The target is a DUF721 domain-containing protein from Gammaproteobacteria, and the sequence used here may be just one domain of it.

Target sequence: MNKSRHISSLIFEDNSSISELYKKAIFYKKTDTKLKKILNLDFQNHFQLSNIEKNVVTIVVDSSAWATRLRYNIPKILKVMNDQLNFTAIKTIRIKVKNNY

Starting nanobody: EVQLLESGGGLVQPGGSLRLSCAASGFTSDNSILSWVRQAPGKGPEWVSGIIVSLGRTYYARSVKGRFTISRDNSKNTLYLQMNSLRAEDTAVYYCARVDLDRVSDDSYELSFYRGQGTLVTVSS

Co-folded model of the target and the binder:
């Protein structure tokens, strides 16, 4: 069988470089899911949290039109991140439009 | 169902270059980690390089950093590995691998792993 479904050993073994890569990706996905459960916005399938670095959260959106709509929600997103998801120092939401090509 | 097909392997002299391709078909997702893994004859698998698609960030094993470049063509759902300054120890079957995070949430921790059949790279005089 050349395909495997559900292999978790790559994440939790002593290979630090590959473990760090998977741990980062999983952490951002879990955080995105938590944020969206609280925000409950009708367009939230058009953006995804992609990075948290120090005081800055980066969110990728599908288009500049969605970026504009997301921008109006920045104060709400900051409040959720800091108050309900316990990120104590997030100051900035950076919005990037996805390079789909 | 996700299928991965590697190509571009072959015989090359030390110091030479090759470019591997991995074409994906079936369901695709921005919530994935794409990787190259290699296995030399008689040895276990060794992770080579990876990209977290949502971040656009690339990662490299120490043994290939500076010589190999991973990249992705989003429009064609194709992953590449540019291999330069090849050495005999780079001889291996190279596999494209994909881990999907679509079923990962605060309550769920389920990973889907896919790997292709591999493409052989032989670096020899």
């Amino acid at each position: 069988m050349n395909k495997s479904r559900h292999i978790s050993s790559l994440i939790f073994e002593d290979n630090s470089s590959i473990s760090e890569l998977y741990k980062k990706a999983i952490f951002y996905k879990k955080t995105d899911t938590k944020l969206k459960k609280i925000l409950n916005l009708d367009f939230q399938n058009h953006f995804q949290l992609s990075n948290i670095e120090k005081n800055v959260v980066t969110i990728v959106v599908d288009s500049s039109a969605w970026a504009t709509r997301l921008r109006y929600n920045i104060p709400k997103i900051l409040k959720v991140m800091n108050d309900q998801l316990n990120f104590t120092a997030i100051k900035t939401i950076r919005i990037k439009v996805k390079n789909n090509y | 169902e996700v299928q991965l097909l590697e190509s571009g392997g072959g015989l090359v002299q030390p110091g030479g270059s090759l470019r591997l391709s991995c074409a994906a078909s079936g369901f695709t997702s921005d919530n994935s980690i794409l990787s190259w893994v290699r296995q030399a004859p008689g040895k276990g698998p060794e992770w080579v390089s990876g990209i977290i698609v949502s971040l656009g960030r690339t990662y490299y094993a120490r043994s290939v950093k500076g010589r190999f470049t991973i990249s992705r063509d989003n429009s064609k759902n194709t992953l590449y590995l540019q291999m330069n300054s090849l050495r005999a120890e780079d001889t291996a079957v190279y596999y494209c691998a994909r881990v999907d995070l679509d079923r990962v949430s605060d309550d769920s921790y389920e990973l889907s792993f896919y790997r292709g059949q591999g493409t052989l790279v032989t670096v020899s005089s």

The site on the target includes an N-terminal stretch around I7, a helical face bearing I18, L21, Y22 and A25, strand residues around S50, and the tail from K98 to Y101. All structures and binding effects here come from computation, not experiment. Numbering is sequential along each chain. Each round makes substitutions in the template, meaning the best nanobody so far.

Round 1. What do V99I, L101R and V104Q do in CDR3? V99 rests on target Y22, L101 on target A25, and V104 on target K29 and K30.

Result: Computed binding goes down, and the template stays. The variant cannot be placed reliably, so its contacts are unknown. Making two hydrophobic contact residues polar may be the cost.

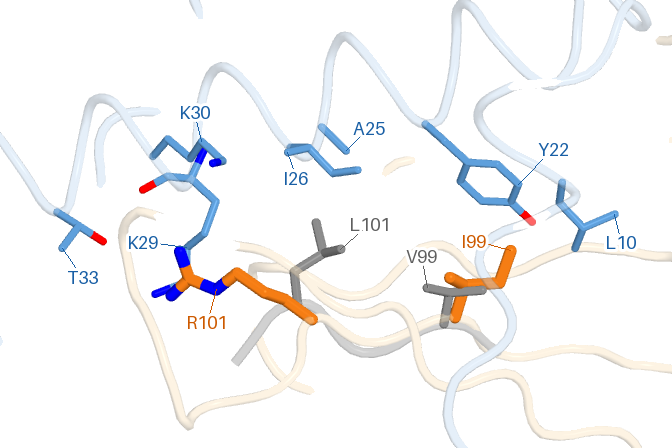
L101R and V99I, overlaid on the earlier pose near target Y22 and A25, with old side chains gray, new ones orange and target residues blue. Throughout, dashed lines are the polar contacts of just the one model drawn; the discussion ignores those that don't recur across predictions.

Round 2. How do R103K and D106G fare in CDR3? R103 has no stable partner, while D106 lies against target K34 and forms a salt bridge with target K37.

Result: The pair is predicted to be harmless but brings no gain and is not kept. G106 only grazes the target, suggesting that the salt bridge is dispensable.

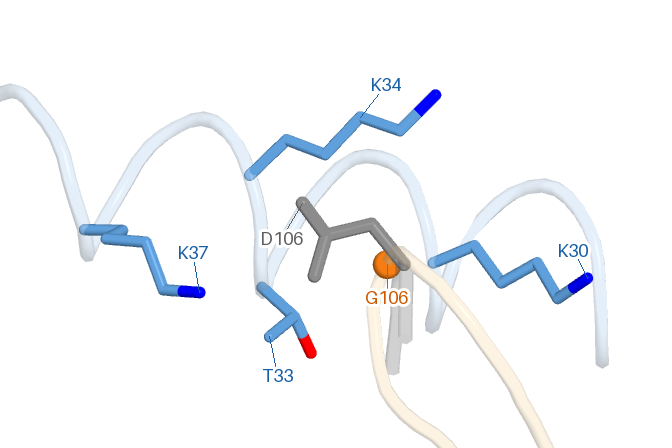
D106G beside target K30, T33, K34 and K37.

Round 3. What if S35G in CDR1 accompanies L101R? S35 brushes target Y22, and L101 sits against target A25.

Result: This variant is expected to be a weaker binder and is dropped. It has no reliable pose. L101R is shared with round 1, hinting that a long, charged side chain suits the surface at target A25 poorly, though it is never tested alone.

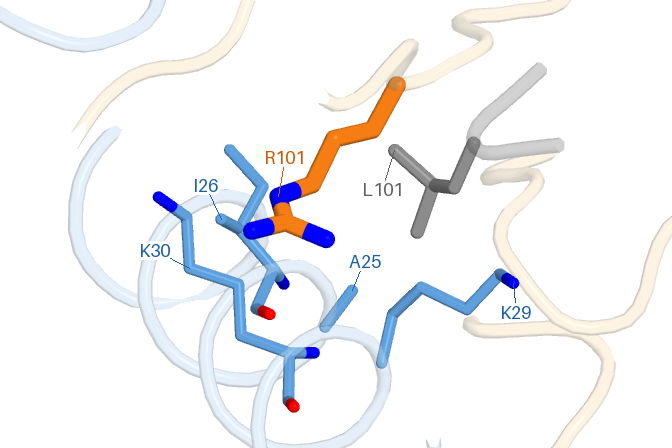
L101R, overlaid on the earlier pose near target A25, I26, K29 and K30.

Round 4. What follows from S35F, T58R and F113V? S35 brushes target Y22, T58 in CDR2 has no lasting contact, and F113 in CDR3 lies on target S4 and I7.

Result: The modelled interface improves, and all three enter the template. The pose shifts: F35 meets target F12 and I18, R58 just reaches target Y101, and V113 keeps target I7. Added hydrophobic contact or a less bulky fit at the N-terminal stretch could explain the gain.

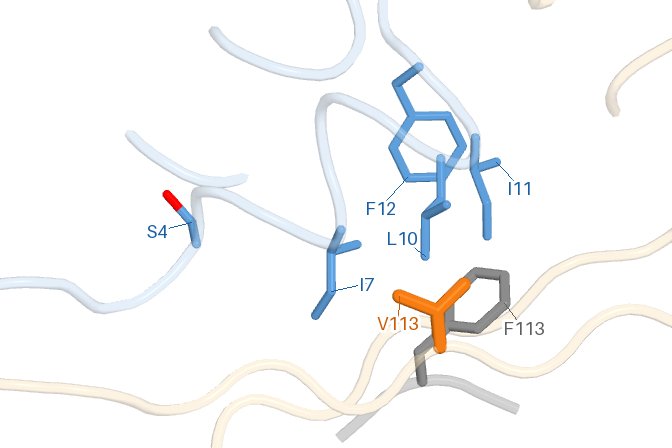
F113V among target S4, I7, L10, I11 and F12.

Round 5. What happens with G56D and L111P? G56 in CDR2 skims target Y101, and L111 in CDR3 contacts target I7 and Y22.

Result: Computed binding goes up, and both are carried forward. In a shifted pose, D56 lies along target K98 and hydrogen-bonds to the backbone of target N99, while P111 retains target Y22. Aspartate plausibly suits the nearby lysine, and proline may steady the loop.

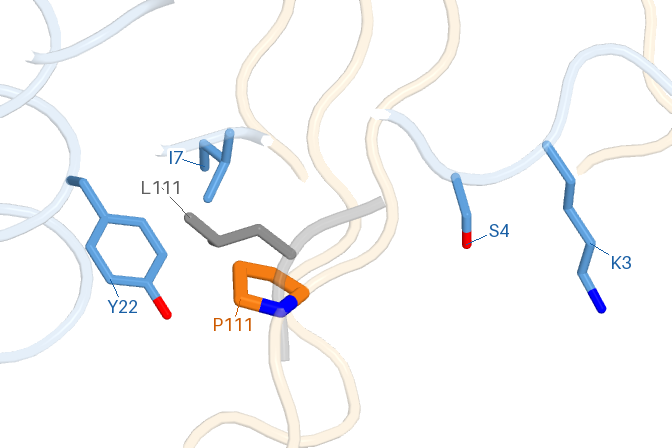
L111P with target K3, S4, I7 and Y22.

Round 6. How does the template respond to Y59W and P111F? Y59 in CDR2 leans on target L21 and K24, and P111 on target Y22.

Result: The pair is predicted to impair binding severely and is discarded. No dependable pose emerges. Both side chains grow, so crowding against the helix is one possible cause.

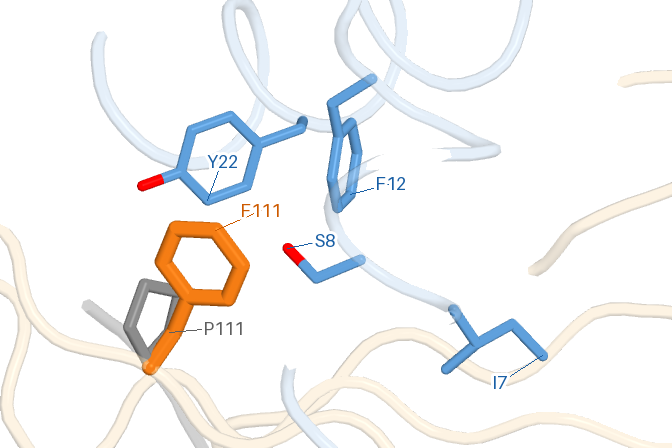
P111F near target I7, S8, F12 and Y22.

Round 7. What comes of D102S, D107E and S112D? None of these CDR3 positions has a consistent target contact.

Result: The variant is expected to be a stronger binder and becomes the template. D112 touches and hydrogen-bonds to target H6, and the binder's L101 gains a backbone hydrogen bond to target K29. S102 and E107 remain unengaged. The new bonds may account for the gain, but no substitution is isolated.

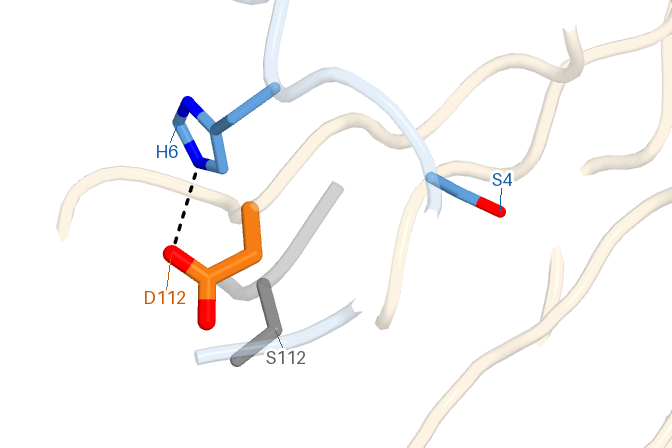
S112D beside target S4 and H6.

Round 8. What do R57N and E110P bring? R57 in CDR2 hydrogen-bonds to the backbone of target S50 and to target N51, which it also rests against. E110 in CDR3 has no regular partner.

Result: The modelled interface deteriorates, so the template stands. P110 reaches target F12, but N57 keeps only the bond to target S50, and the binder's L55, D56 and R58 each lose a contact. Arginine's reach may help seat CDR2.

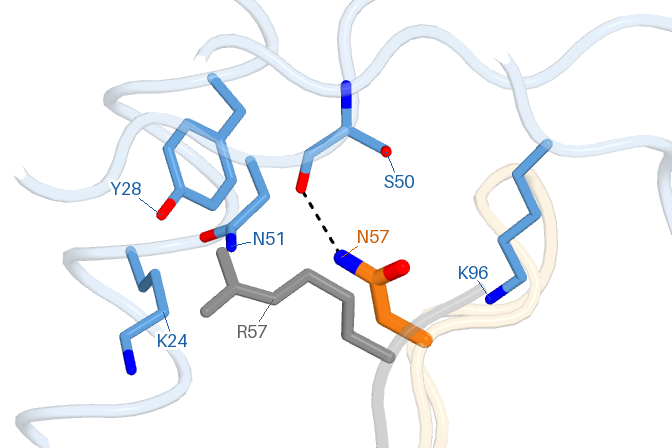
R57N with target K24, Y28, S50 and N51.

Round 9. And if E110P is paired with S29F in CDR1? Neither S29 nor E110 steadily engages the target.

Result: This pairing is predicted to be helpful, and both are kept. F29 finds no partner and P110 only brushes target S8, so their own contacts explain little. The effect may be indirect, since framework R72 now hydrogen-bonds to the backbone of target N99 and touches target N100. R57N now looks the likelier cause of the previous loss.

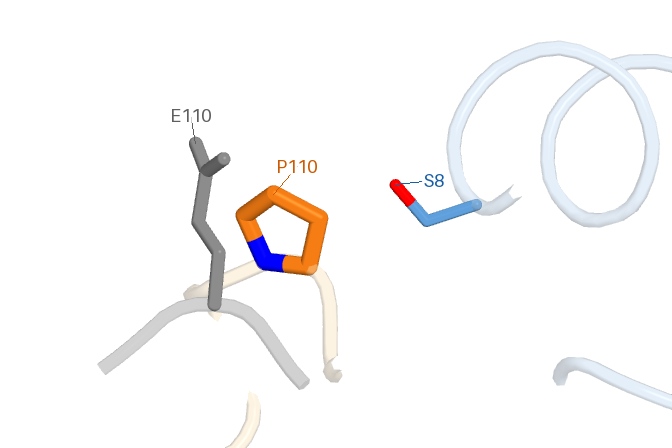
E110P next to target S8.

Round 10. What is the effect of S105N and D112N in CDR3? S105 has no stable contact, while D112 touches and hydrogen-bonds to target H6.

Result: Computed binding is about level, and the template is unchanged. N105 grazes target K30. N112 stays against target H6 without the hydrogen bond, so neither that bond nor the charge seems essential.

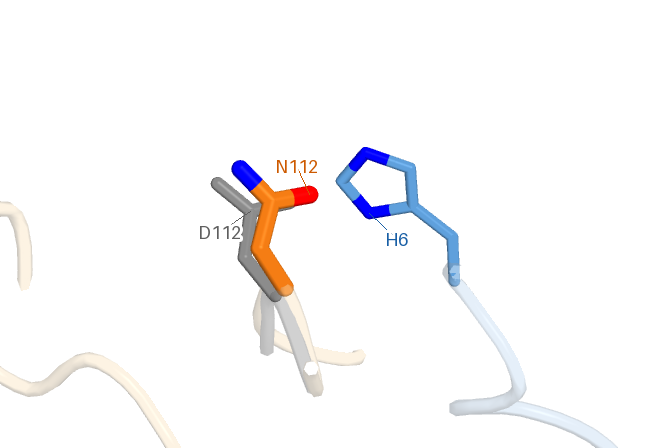
D112N next to target H6.

Round 11. Where do D56M and D106Y lead? D56 contacts target K98 and N99, bonding to the latter's backbone, and D106 now skims target Y22.

Result: Computed binding falls steeply, and neither is kept. M56 lies on target V60 and K98, and Y106 on target I26 and K30. Binder positions 56 and 58 both lose their bonds to target N99, which the added hydrophobic contact apparently cannot replace.

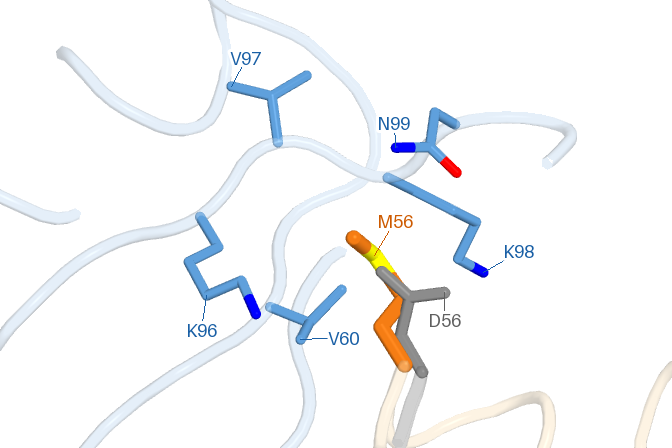
D56M among target V60, K96, K98 and N99.

Round 12. What about N31Q, D56T and R58N? N31 in CDR1 lightly touches target K29. D56 bonds to the target backbone at N99, and R58 does so at N99 and Y101.

Result: The set is predicted to be very harmful and is rejected. Q31 gains a hydrogen bond to target K29, but T56 scarcely reaches target V60 and K98, and N58 disengages. A loosened hold on the tail is again the likely reason.

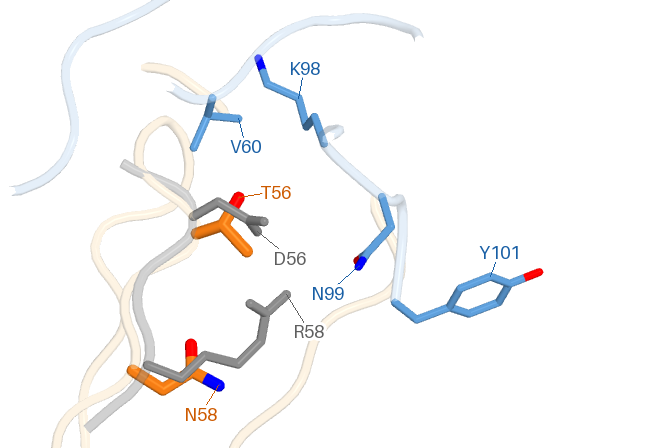
D56T and R58N with target V60, K98, N99 and Y101.

Round 13. How do L55S, S102Y and P111V turn out? L55 in CDR2 nestles against target Y28, Q48 and S50, S102 grazes target K29, and P111 contacts target F12 and Y22.

Result: A much weaker binder is expected, so the template remains. Y102 rests on target K29, but S55 keeps only target S50, including the backbone hydrogen bond, and V111 loses its partners. Lost packing at binder positions 55 and 111 probably outweighs the addition.

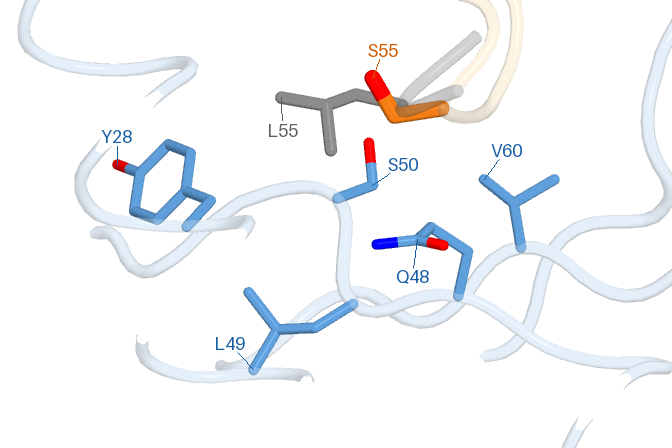
L55S near target Y28, Q48 and S50.

Round 14. What changes with I33N, V53T and S102N? I33 in CDR1 covers target L21, Y22 and A25. V53 in CDR2 just reaches target K98, as S102 does target K29.

Result: The modelled interface deteriorates sharply, and the set is dropped. The pose shifts, N33 and T53 have no lasting contacts, and N102 still grazes target K29. A polar amide is probably a poor match for the hydrophobic patch that isoleucine covers.

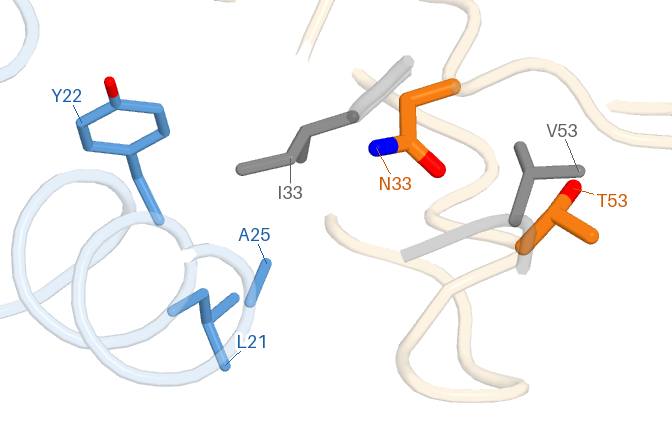
I33N and V53T with target L21, Y22 and A25.

Round 15. What do R57Q, R58I and R103K do together? R57 bonds to target S50 and N51, close to the like charge of target K24. R58 bonds to the backbone of the target's tail, and R103 is unengaged.

Result: They are predicted to impair binding greatly and are not adopted. Q57 bonds to target S50 but loses target N51, while I58 and K103 have no stable partners. Isoleucine's side chain cannot donate hydrogen bonds, and R103K is tolerated in round 2, so suspicion falls on the CDR2 substitutions.

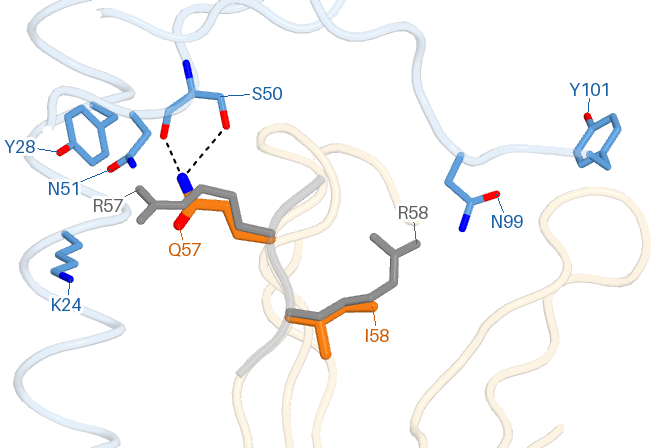
R57Q and R58I with target K24, S50, N51, N99 and Y101.

Round 16. How do I33H, V99Y and S102G compare with the template? I33 spans target L21, Y22 and A25, V99 meets target Y22, and S102 skims target K29.

Result: Computed binding goes far down, and none is retained. Y99 still meets target Y22, but H33 and G102 are out of steady contact, and the binder's I52 leaves target K24 and A25. As in round 14, position 33 seems to need an aliphatic side chain, though tyrosine's bulk may contribute.

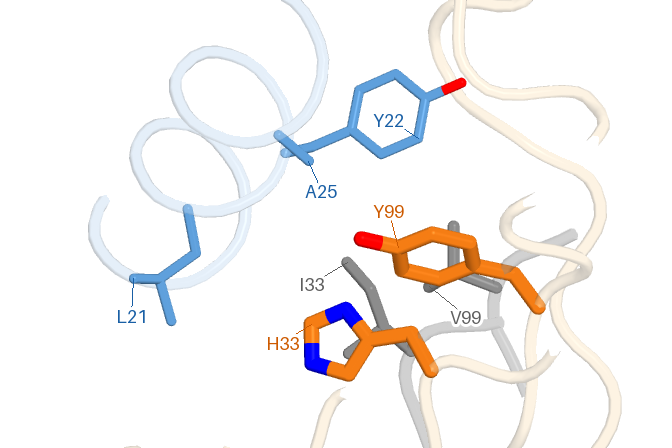
V99Y and I33H beside target L21, Y22 and A25.

Round 17. What happens with F35S, V104P and V113I? F35 touches target I18, and V104 target I26. V113 contacts target I7, S8 and F12, pairing backbone to backbone with the first.

Result: Predicted binding hardly moves, and the template stays. S35 only brushes target I18 and P104 disengages, while I113 preserves the backbone bond and contact with target I7 and F12. The ring at binder position 35 thus appears dispensable in this combination.

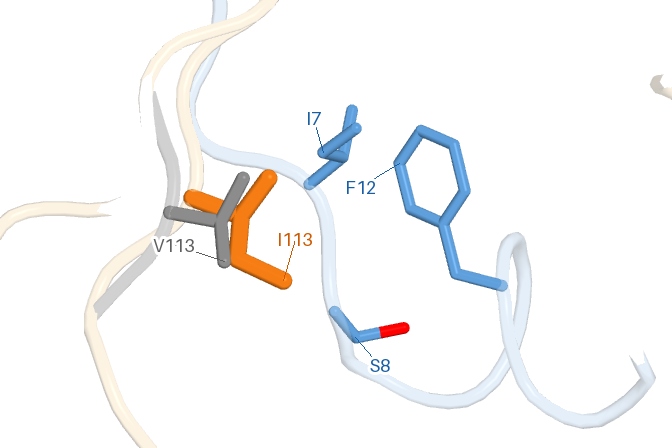
V113I with target I7, S8 and F12.

Round 18. What follows from L55T, Y59F and V104F? L55 sits against target Y28, Q48 and S50, Y59 against target L21 and K24, and V104 against target I26.

Result: The trio is predicted to be strongly harmful and is set aside. F104 adds target K29 and K30, but T55 loses target Y28 and the backbone bond to target S50, and F59 loses target K24. Together with round 13, this suggests that a short, polar residue fills binder position 55 poorly.

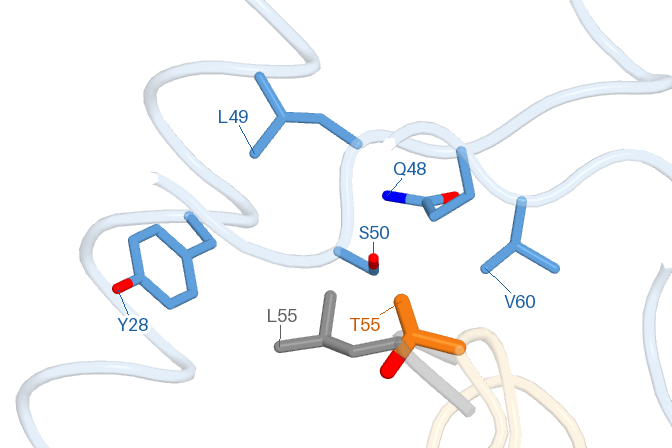
L55T near target Y28, Q48 and S50.

Round 19. How do I52V and S54R fare in CDR2? I52 lies on target K24 and A25, while S54 lightly touches target Q48, V60 and K98.

Result: The variant is expected to be a far weaker binder and is not kept. V52 contacts target L21 and A25. R54 touches target K29, hydrogen-bonds to target Q48 and forms a salt bridge with target D32. These additions do not explain the drop, but the binder's I33 loses target A25 and its W47 loses target L21, suggesting a disturbed fit on the helix.

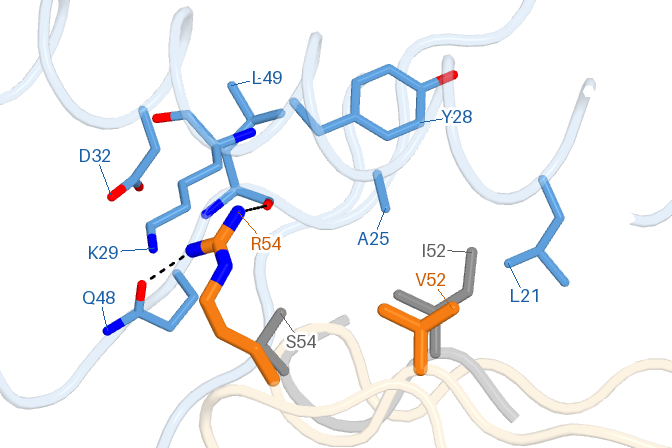
S54R and I52V with target L21, A25, K29, D32 and Q48.

The best design overall is the template from round 9, carrying S29F, S35F, G56D, T58R, D102S, D107E, E110P, L111P, S112D and F113V. It is predicted to bind far better than the starting nanobody, and its interface is modelled with confidence.

Final sequence: EVQLLESGGGLVQPGGSLRLSCAASGFTFDNSILFWVRQAPGKGPEWVSGIIVSLDRRYYARSVKGRFTISRDNSKNTLYLQMNSLRAEDTAVYYCARVDLSRVSDESYPPDVYRGQGTLVTVSS

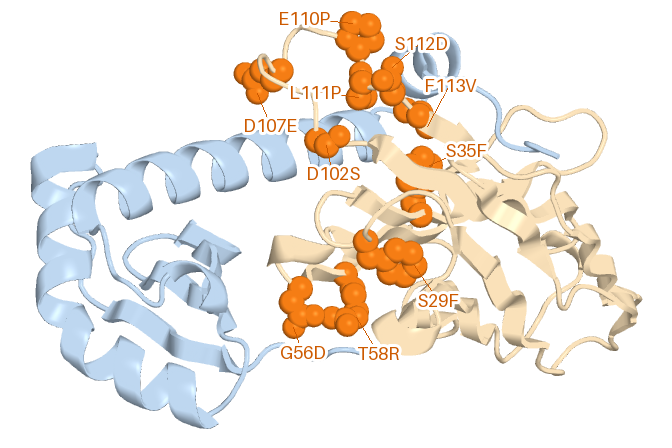
The whole final complex, with the target pale blue, the binder pale orange and side chains that differ from the start as orange spheres.

What does this target want from a binder? Since the substitutions come in groups, preferences at single positions are inferences. On the target's helical face, the predictions favor close hydrophobic cover from the binder's I33, W47, I52, Y59, V99, L101 and P111, with aliphatic side chains at 33 and 101 and a compact proline at 111.

At the strands and tail, they favor a CDR2 with leucine at 55 to reach target Y28, aspartate at 56 beside target K98, and long hydrogen-bond donors, the arginines at 57 and 58, supported by framework R72. At the target's N-terminal stretch, they favor backbone hydrogen bonds from the binder's L4, V113 and R115, with valine or isoleucine at 113 and aspartate or asparagine at 112.

The predictions disfavor variants with polar residues at binder positions 33 or 55, arginine at 101, larger rings at 59 and 111 together, or replacements for D56, R57 and R58. New contacts at the edge of the site, even a salt bridge, do not appear to repay a loosened hold on the helix or tail.